A patch of greasy side chains edged with charges poses two problems for a binder: it must cover the nonpolar surface, and it must make up for the water it strips from nearby polar groups. This site on translation initiation factor IF-3, from the Parcubacteria group, is such a mixture, with hydrophobic strand residues beside a helix rich in charged and polar ones.

Target sequence: MRINHQIKSEKLIVIDETGKSLGILSRENALKAAVEKGLDLLEVNPAANPPVAKILDYGKFEYHQRKAERKIKTIHKNQELKIVRIGLKTSAHDAGVKAGQADKFLQKGHKVKLEIFLRGREKAHRDLAKQKLIEFEKLIKEAHKLDGNAISTPSGWSLMIHK

Starting minibinder, 64 residues: SEYVERLVERAIRSVERALVIVREIRRTGELDKDDVEVVEVRLYKLAGLLQKLLAEARARRARQ

In silico complex, binder last:
Amino acid sequence: MRINHQIKSEKLIVIDETGKSLGILSRENALKAAVEKGLDLLEVNPAANPPVAKILDYGKFEYHQRKAERKIKTIHKNQELKIVRIGLKTSAHDAGVKAGQADKFLQKGHKVKLEIFLRGREKAHRDLAKQKLIEFEKLIKEAHKLDGNAISTPSGWSLMIHK
Amino acid sequence: SEYVERLVERAIRSVERALVIVREIRRTGELDKDDVEVVEVRLYKLAGLLQKLLAEARARRARQ
């Protein structure tokens, strides 16, 4: 984005620091308006005819823009989707181990997809599989919330949880 | 196509409506004005990208 004297258009639609339009101004008068307020003139929409410029504190805007971008990246980095899968014949011991894995993922702030995967003729037992997935979710000791009901999948069922 | 142009125009109008709402949010003073300003500037930039997309769609149609 171009700022102050980098702006090349001779006329601009100018938005003041409060968000109100000042209408169409010459580049010279737009720059004067920004300087009188101790602020900058930022070309926010160069594709408009005439281009749109906004009066603001560029240093403050740039700081808050970078801060907002870091928050988005931090959320994505720290909150991933993890998958914990069981089968219809998963033993109580193995289910406990898998529930412990889900606990650890929740403790780290991840979303967890709990899946039950049906193979071959097991697919005839979808109601039992749903029941087993729900019982598996109850083994998870870390506090969590459900993202709705269990969802039917081609291979069985899935259930989303998060802290 | 004429349909795609209409879709892009609808997107532009949606961004313009969002700008009106964001300005109203700023007037309330209930949210951080600096965070709201970032959103406002980004909406203006998005409108510009959509306007470029519309111009490209119109140019392609004019060549047919």
């Amino acid at each position: 984005m171009r700022i102050n004297h980098q702006i090349k258009s001779e006329k601009l639609i100018v938005i003041d620091e409060t968000g109100k339009s000042l209408g169409i101004l010459s580049r010279e008068n737009a720059l004067k308006a920004a300087v009188e307020k101790g602020l900058d003139l930022l070309e926010v929409n160069p594709a408009a005819n005439p281009p749109v410029a906004k009066i603001l504190d560029y240093g403050k805007f740039e700081y808050h823009q970078r801060k907002a971008e870091r928050k988005i990246k931090t959320i994505h980095k720290n909150q991933e989707l993890k998958i914990v899968r069981i089968g219809l014949k998963t033993s109580a011991h193995d289910a406990g181990v898998k529930a412990g894995q889900a606990d650890k993922f929740l403790q780290k702030g991840h979303k967890v997809k709990l899946e039950i995967f049906l193979r071959g003729r097991e697919k005839a037992h979808r109601d039992l599989a749903k029941q087993k997935l729900i019982e598996f979710e109850k083994l998870i000791k870390e506090a969590h919330k459900l993202d709705g009901n269990a969802i039917s999948t081609p291979s069985g069922w899935s259930l989303m949880i998060h802290k | 196509s004429e349909y795609v142009e209409r879709l892009v125009e609808r997107a532009i109008r949606s961004v313009e409506r969002a700008l009106v709402i964001v300005r109203e949010i700023r007037r309330t003073g209930e949210l951080d004005k600096d965070d709201v300003e970032v959103v406002e500037v980004r909406l203006y930039k998005l409108a510009g990208l959509l306007q470029k997309l519309l111009a490209e769609a119109r140019a392609r149609r004019a060549r047919q």

All structures and effects on binding come from a computer model of the interface, and none is measured. At the start, the binder touches the target mainly through its second helix.

The first step, D to Y at position 34, is computed to be favorable. On the second helix, the aspartate forms a salt bridge with target K60 and a hydrogen bond with target H64. Tyrosine gives up both but still lies against the two residues, while binder D35 takes over the hydrogen bond. Its broad ring may cover them better. This variant becomes the current lead.

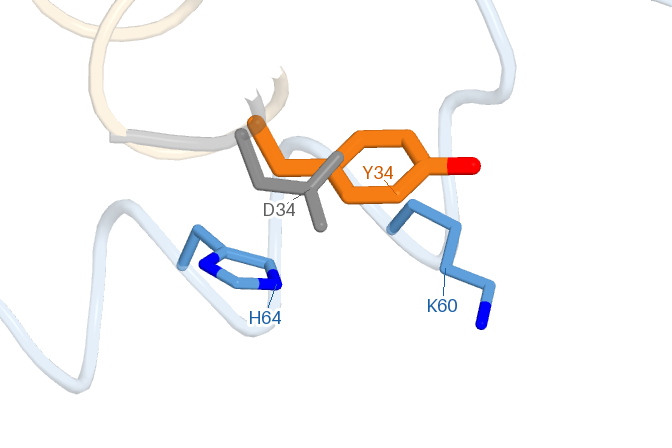
D to Y at position 34, with the old side chain in gray, the new one in orange, and target K60 and H64 in blue. The close-ups each come from a single predicted structure, whose polar contacts are dashed; only those that persist from model to model count as bonds in the text.

With Y to Q at position 34, computed binding goes down. Glutamine reaches the same two target residues, but binder D35 loses its bond to target H64. A flexible amide seems a poorer cover than a ring, and tyrosine stays.

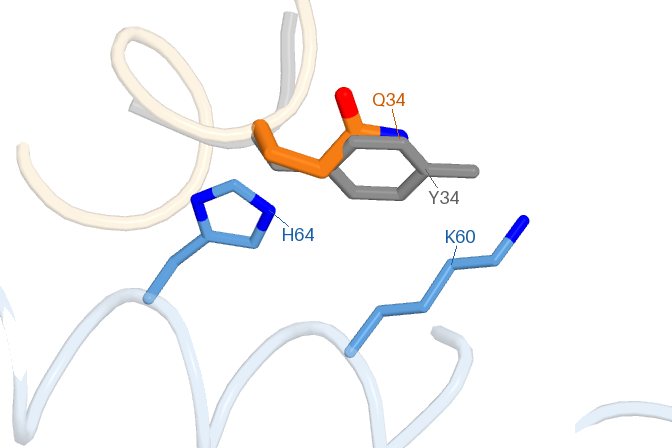
Y to Q at position 34, beside target K60 and H64.

R to M at position 26 leaves computed binding about level. This first-helix arginine hydrogen-bonds to the backbone of target E17 but sits near the positive charge of target K54. Methionine removes both the bond and the repulsion, which may cancel, and still touches target T18. It is not kept.

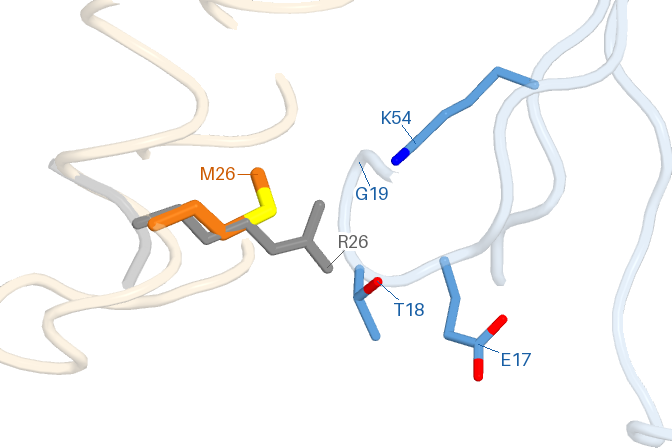
R to M at position 26, near target E17, T18 and K54.

Pairing G to Q at position 48 with Q to Y at position 51 gives a much poorer predicted binder. In the current lead, the glycine grazes target loop residues N45 and A47, and binder Q51 hydrogen-bonds to that asparagine. The model cannot place the variant reliably. Crowding is plausible, but neither replacement can be singled out.

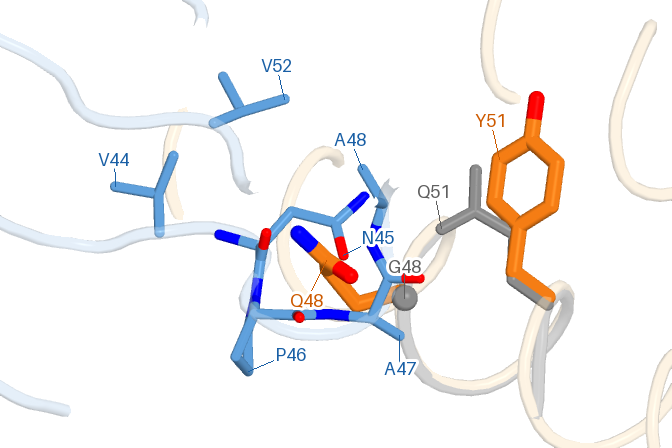
G to Q at position 48 and Q to Y at position 51, overlaid on the earlier pose near target N45, A47 and A48.

R to H at position 23, together with Y to W at position 44, is computed to be roughly neutral. Histidine rests more fully on target G19 than arginine does, and tryptophan covers the same target strand residues as tyrosine: I15, V44 and V52. That patch appears to accept either ring. The current lead is unchanged.

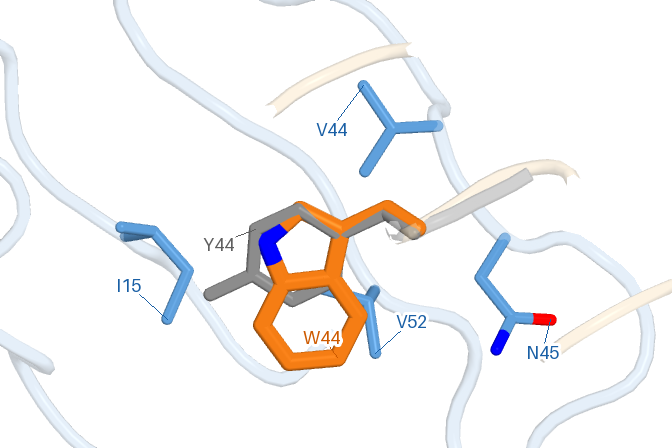
Y to W at position 44, with target I15, V44 and V52.

The next step, E to D at position 40, comes out behind in the prediction. Glutamate both pairs with the charge of target K54 and lies along its side chain. Aspartate, one methylene shorter, keeps only the salt bridge, which suggests that reach matters as well as charge.

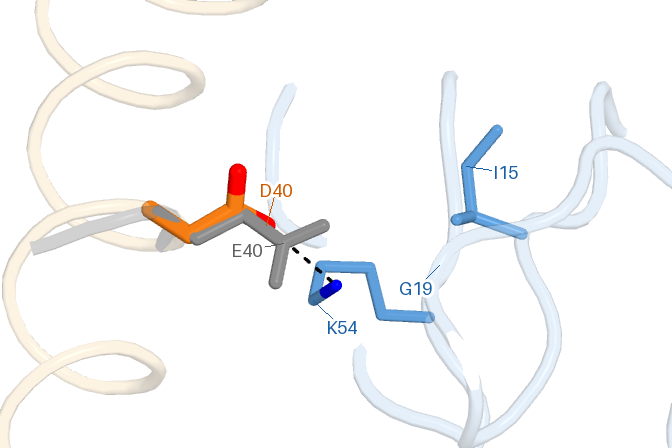
E to D at position 40, with target I15, G19 and K54.

V to E at position 41 makes the design far less likely to bind, by the model. Valine nestles among target M1, V44 and F61, whereas the variant has no dependable bound arrangement. The likely cause is the cost of burying a carboxylate among nonpolar groups.

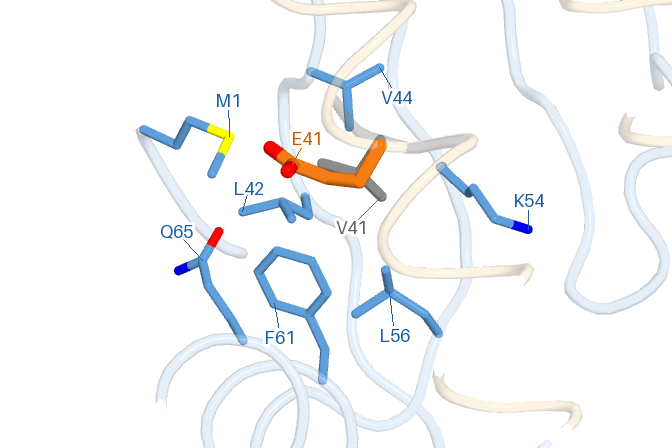
V to E at position 41, overlaid on the earlier pose among target M1, V44 and F61.

Y to A at position 44 is computed to be strongly unfavorable. A methyl group cannot span target I15, V44 and V52 as the ring does, and the model no longer settles on a placement. Covering this hydrophobic patch probably anchors the binder.

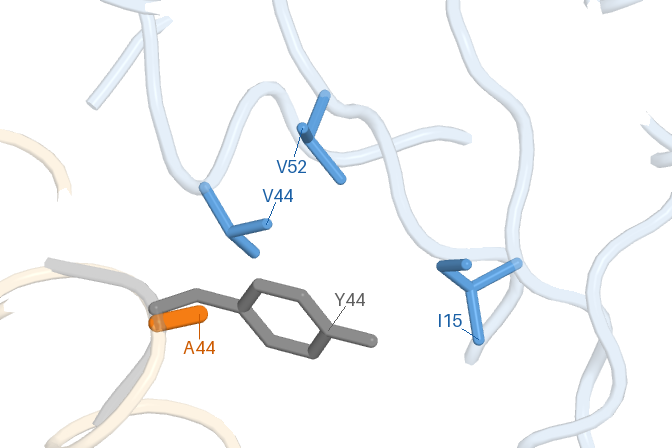
Y to A at position 44, overlaid on the earlier pose by target I15, V44 and V52.

With E to D at position 37 and K to L at position 52, computed binding goes up sharply. The shorter acid loses a salt bridge to target K54 and now only skims that lysine and target L56. Leucine touches target A47, as binder K52 did, and may suit that nonpolar partner better. Elsewhere, binder V41 gains contact with target L42, and binder R26 bonds to the backbone of target T18. The credit cannot be divided, and both replacements enter the current lead.

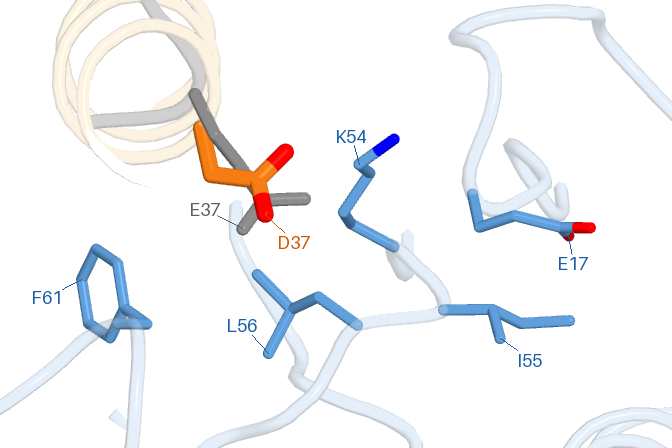
E to D at position 37, with target K54, L56 and F61.

Combining R to N at position 26 with V to A at position 41 puts the variant far behind in the prediction. Its position on the target is uncertain. Alanine would probably underfill the space among target M1, L42, V44 and F61, but losing the arginine's contacts with target T18 could also contribute.

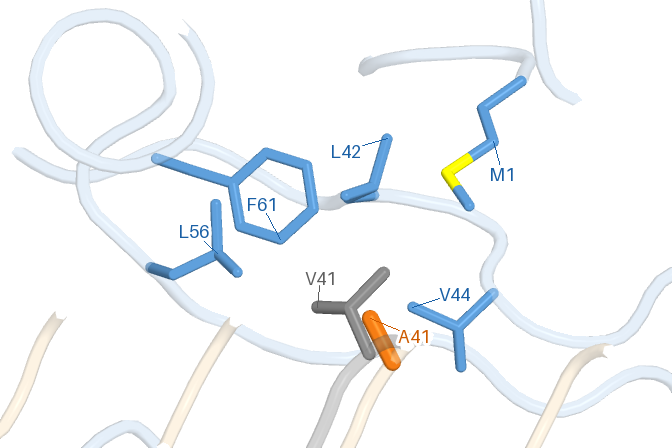
V to A at position 41, among target M1, L42, V44 and F61.

Y to S at position 34 yields a much poorer predicted binder. Serine still touches target K60 and H64, so the contacts alone do not explain the size of the drop. It does fit the idea that a broad surface helps here.

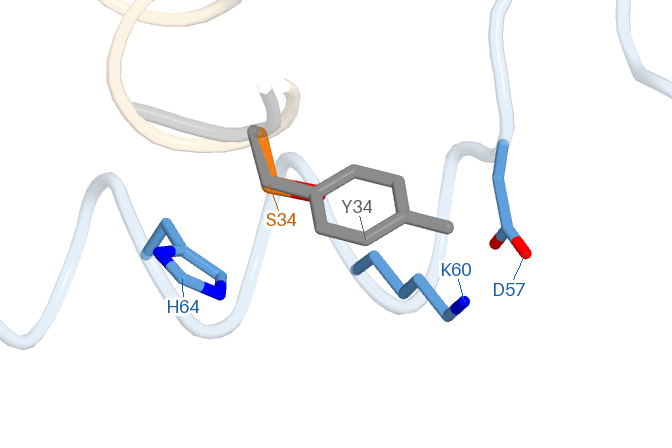
Y to S at position 34, near target D57, K60 and H64.

R to M at position 26, tried again on the current lead, is computed to be unfavorable. Methionine stays against target T18 but cannot keep the arginine's hydrogen bond to its backbone. The same replacement was neutral when the arginine bonded to target E17, so its cost seems to depend on the rest of the design.

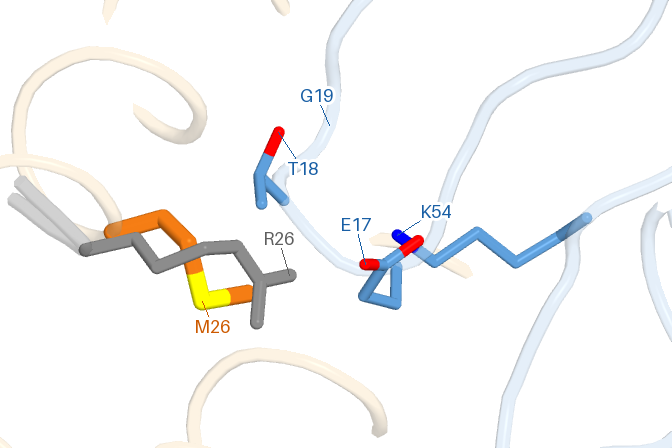
R to M at position 26, with target E17, T18, G19 and K54.

R to K at position 42 makes little difference to computed binding. Arginine forms a salt bridge with target E69, while lysine only brushes target Q65 and E69. The bridge apparently adds little, as is common for ion pairs near water. Lysine is not carried forward.

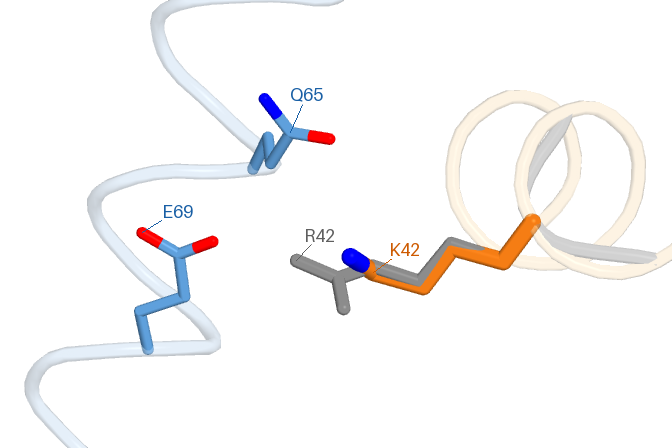
R to K at position 42, beside target Q65 and E69.

R to N at position 42 comes out ahead in the prediction. Asparagine trades the salt bridge for a hydrogen bond to target Q65. The binder's first helix also changes partners: it loses contacts with target T18 and G19, while its E16 meets target I72 and H76 and its R17 meets target Q65. A shorter side chain may let that helix approach the target's helix. Asparagine joins the current lead.

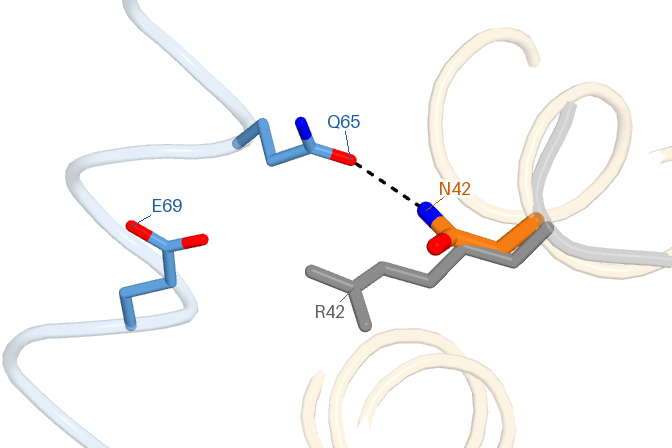
R to N at position 42, beside target Q65 and E69.

With Y to E at position 34 and V to M at position 41, computed binding falls steeply. No trustworthy complex emerges. The variant removes the ring from target K60 and H64 and puts a longer chain where valine meets the target's hydrophobic cluster. Either change could be responsible.

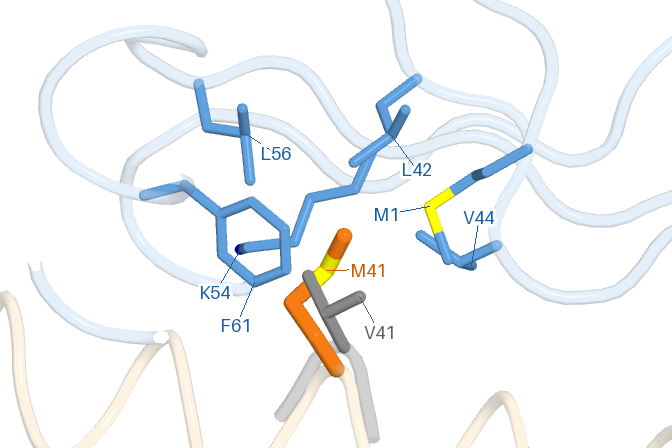
V to M at position 41, among target M1, L42, V44 and F61.

V to W at position 38 makes the design much less likely to bind, by the model. Valine fits against target F61, H64 and Q65, whereas tryptophan leaves the histidine and reaches target A68. Binder E16 loses its hold on target I72 and H76, and binder R17 no longer rests on target Q65. The bulky ring may wedge the first helix away.

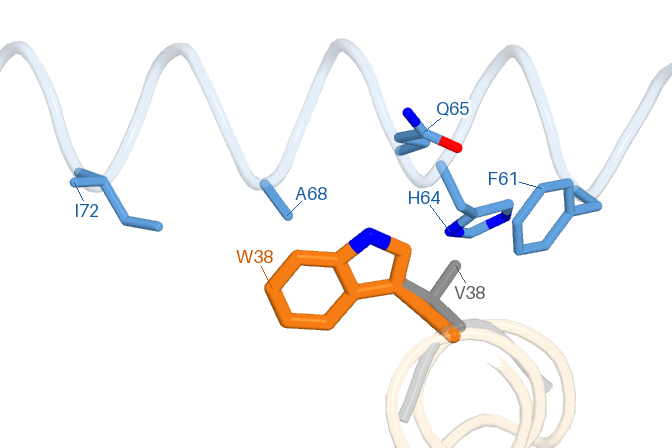
V to W at position 38, with target F61, H64, Q65 and A68.

E to R at position 40, made alongside A to Y at position 47, is computed to be highly unfavorable. Arginine puts a positive charge beside target K54 where there was a salt bridge, although binder D37 now pairs with that lysine. Position 47 makes only glancing contact with target N45 either way. Repulsion is the likelier explanation, but this step does not isolate it.

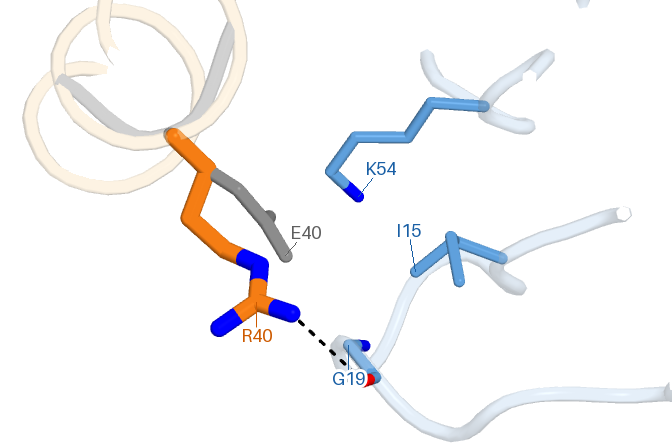
E to R at position 40, with target I15, G19 and K54.

The best design of the series carries D to Y at position 34, E to D at position 37, R to N at position 42 and K to L at position 52. It is a far better predicted binder than the start, and its interface is modelled with confidence.

Final sequence: SEYVERLVERAIRSVERALVIVREIRRTGELDKYDVDVVEVNLYKLAGLLQLLLAEARARRARQ

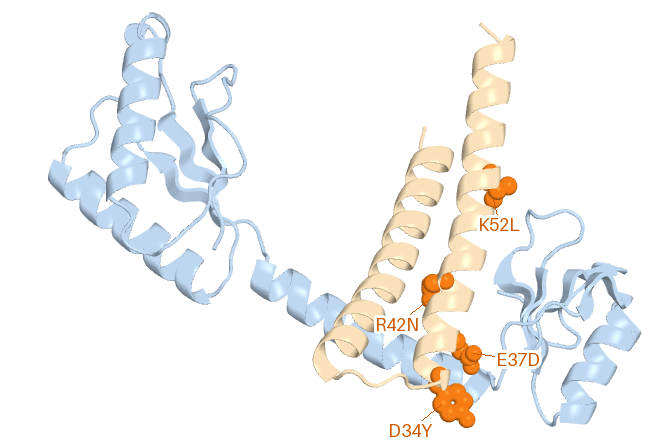
The final complex, with the target in pale blue, the binder in pale orange, and side chains that differ from the start as orange spheres.

For this target, the predictions favor a closely fitted hydrophobic center on the binder's second helix. That means an aromatic ring at position 44 over target I15, V44 and V52, and compact valines at positions 38 and 41 around target F61. Around this center they favor tyrosine at 34 against target K60 and H64, glutamate at 40 to reach target K54, and asparagine at 42 to bond with target Q65, with the first helix lying along target A68, K71 and I72. Aspartate at 37 and leucine at 52 are supported only as a pair.

The predictions argue against an acid at binder position 41, a bulky ring at 38, small side chains at 34 or 44, and a shortened acid at 40. With less certainty, because the replacements came in pairs, they also disfavor resizing position 41, a positive charge at 40, and added bulk at 48 and 51.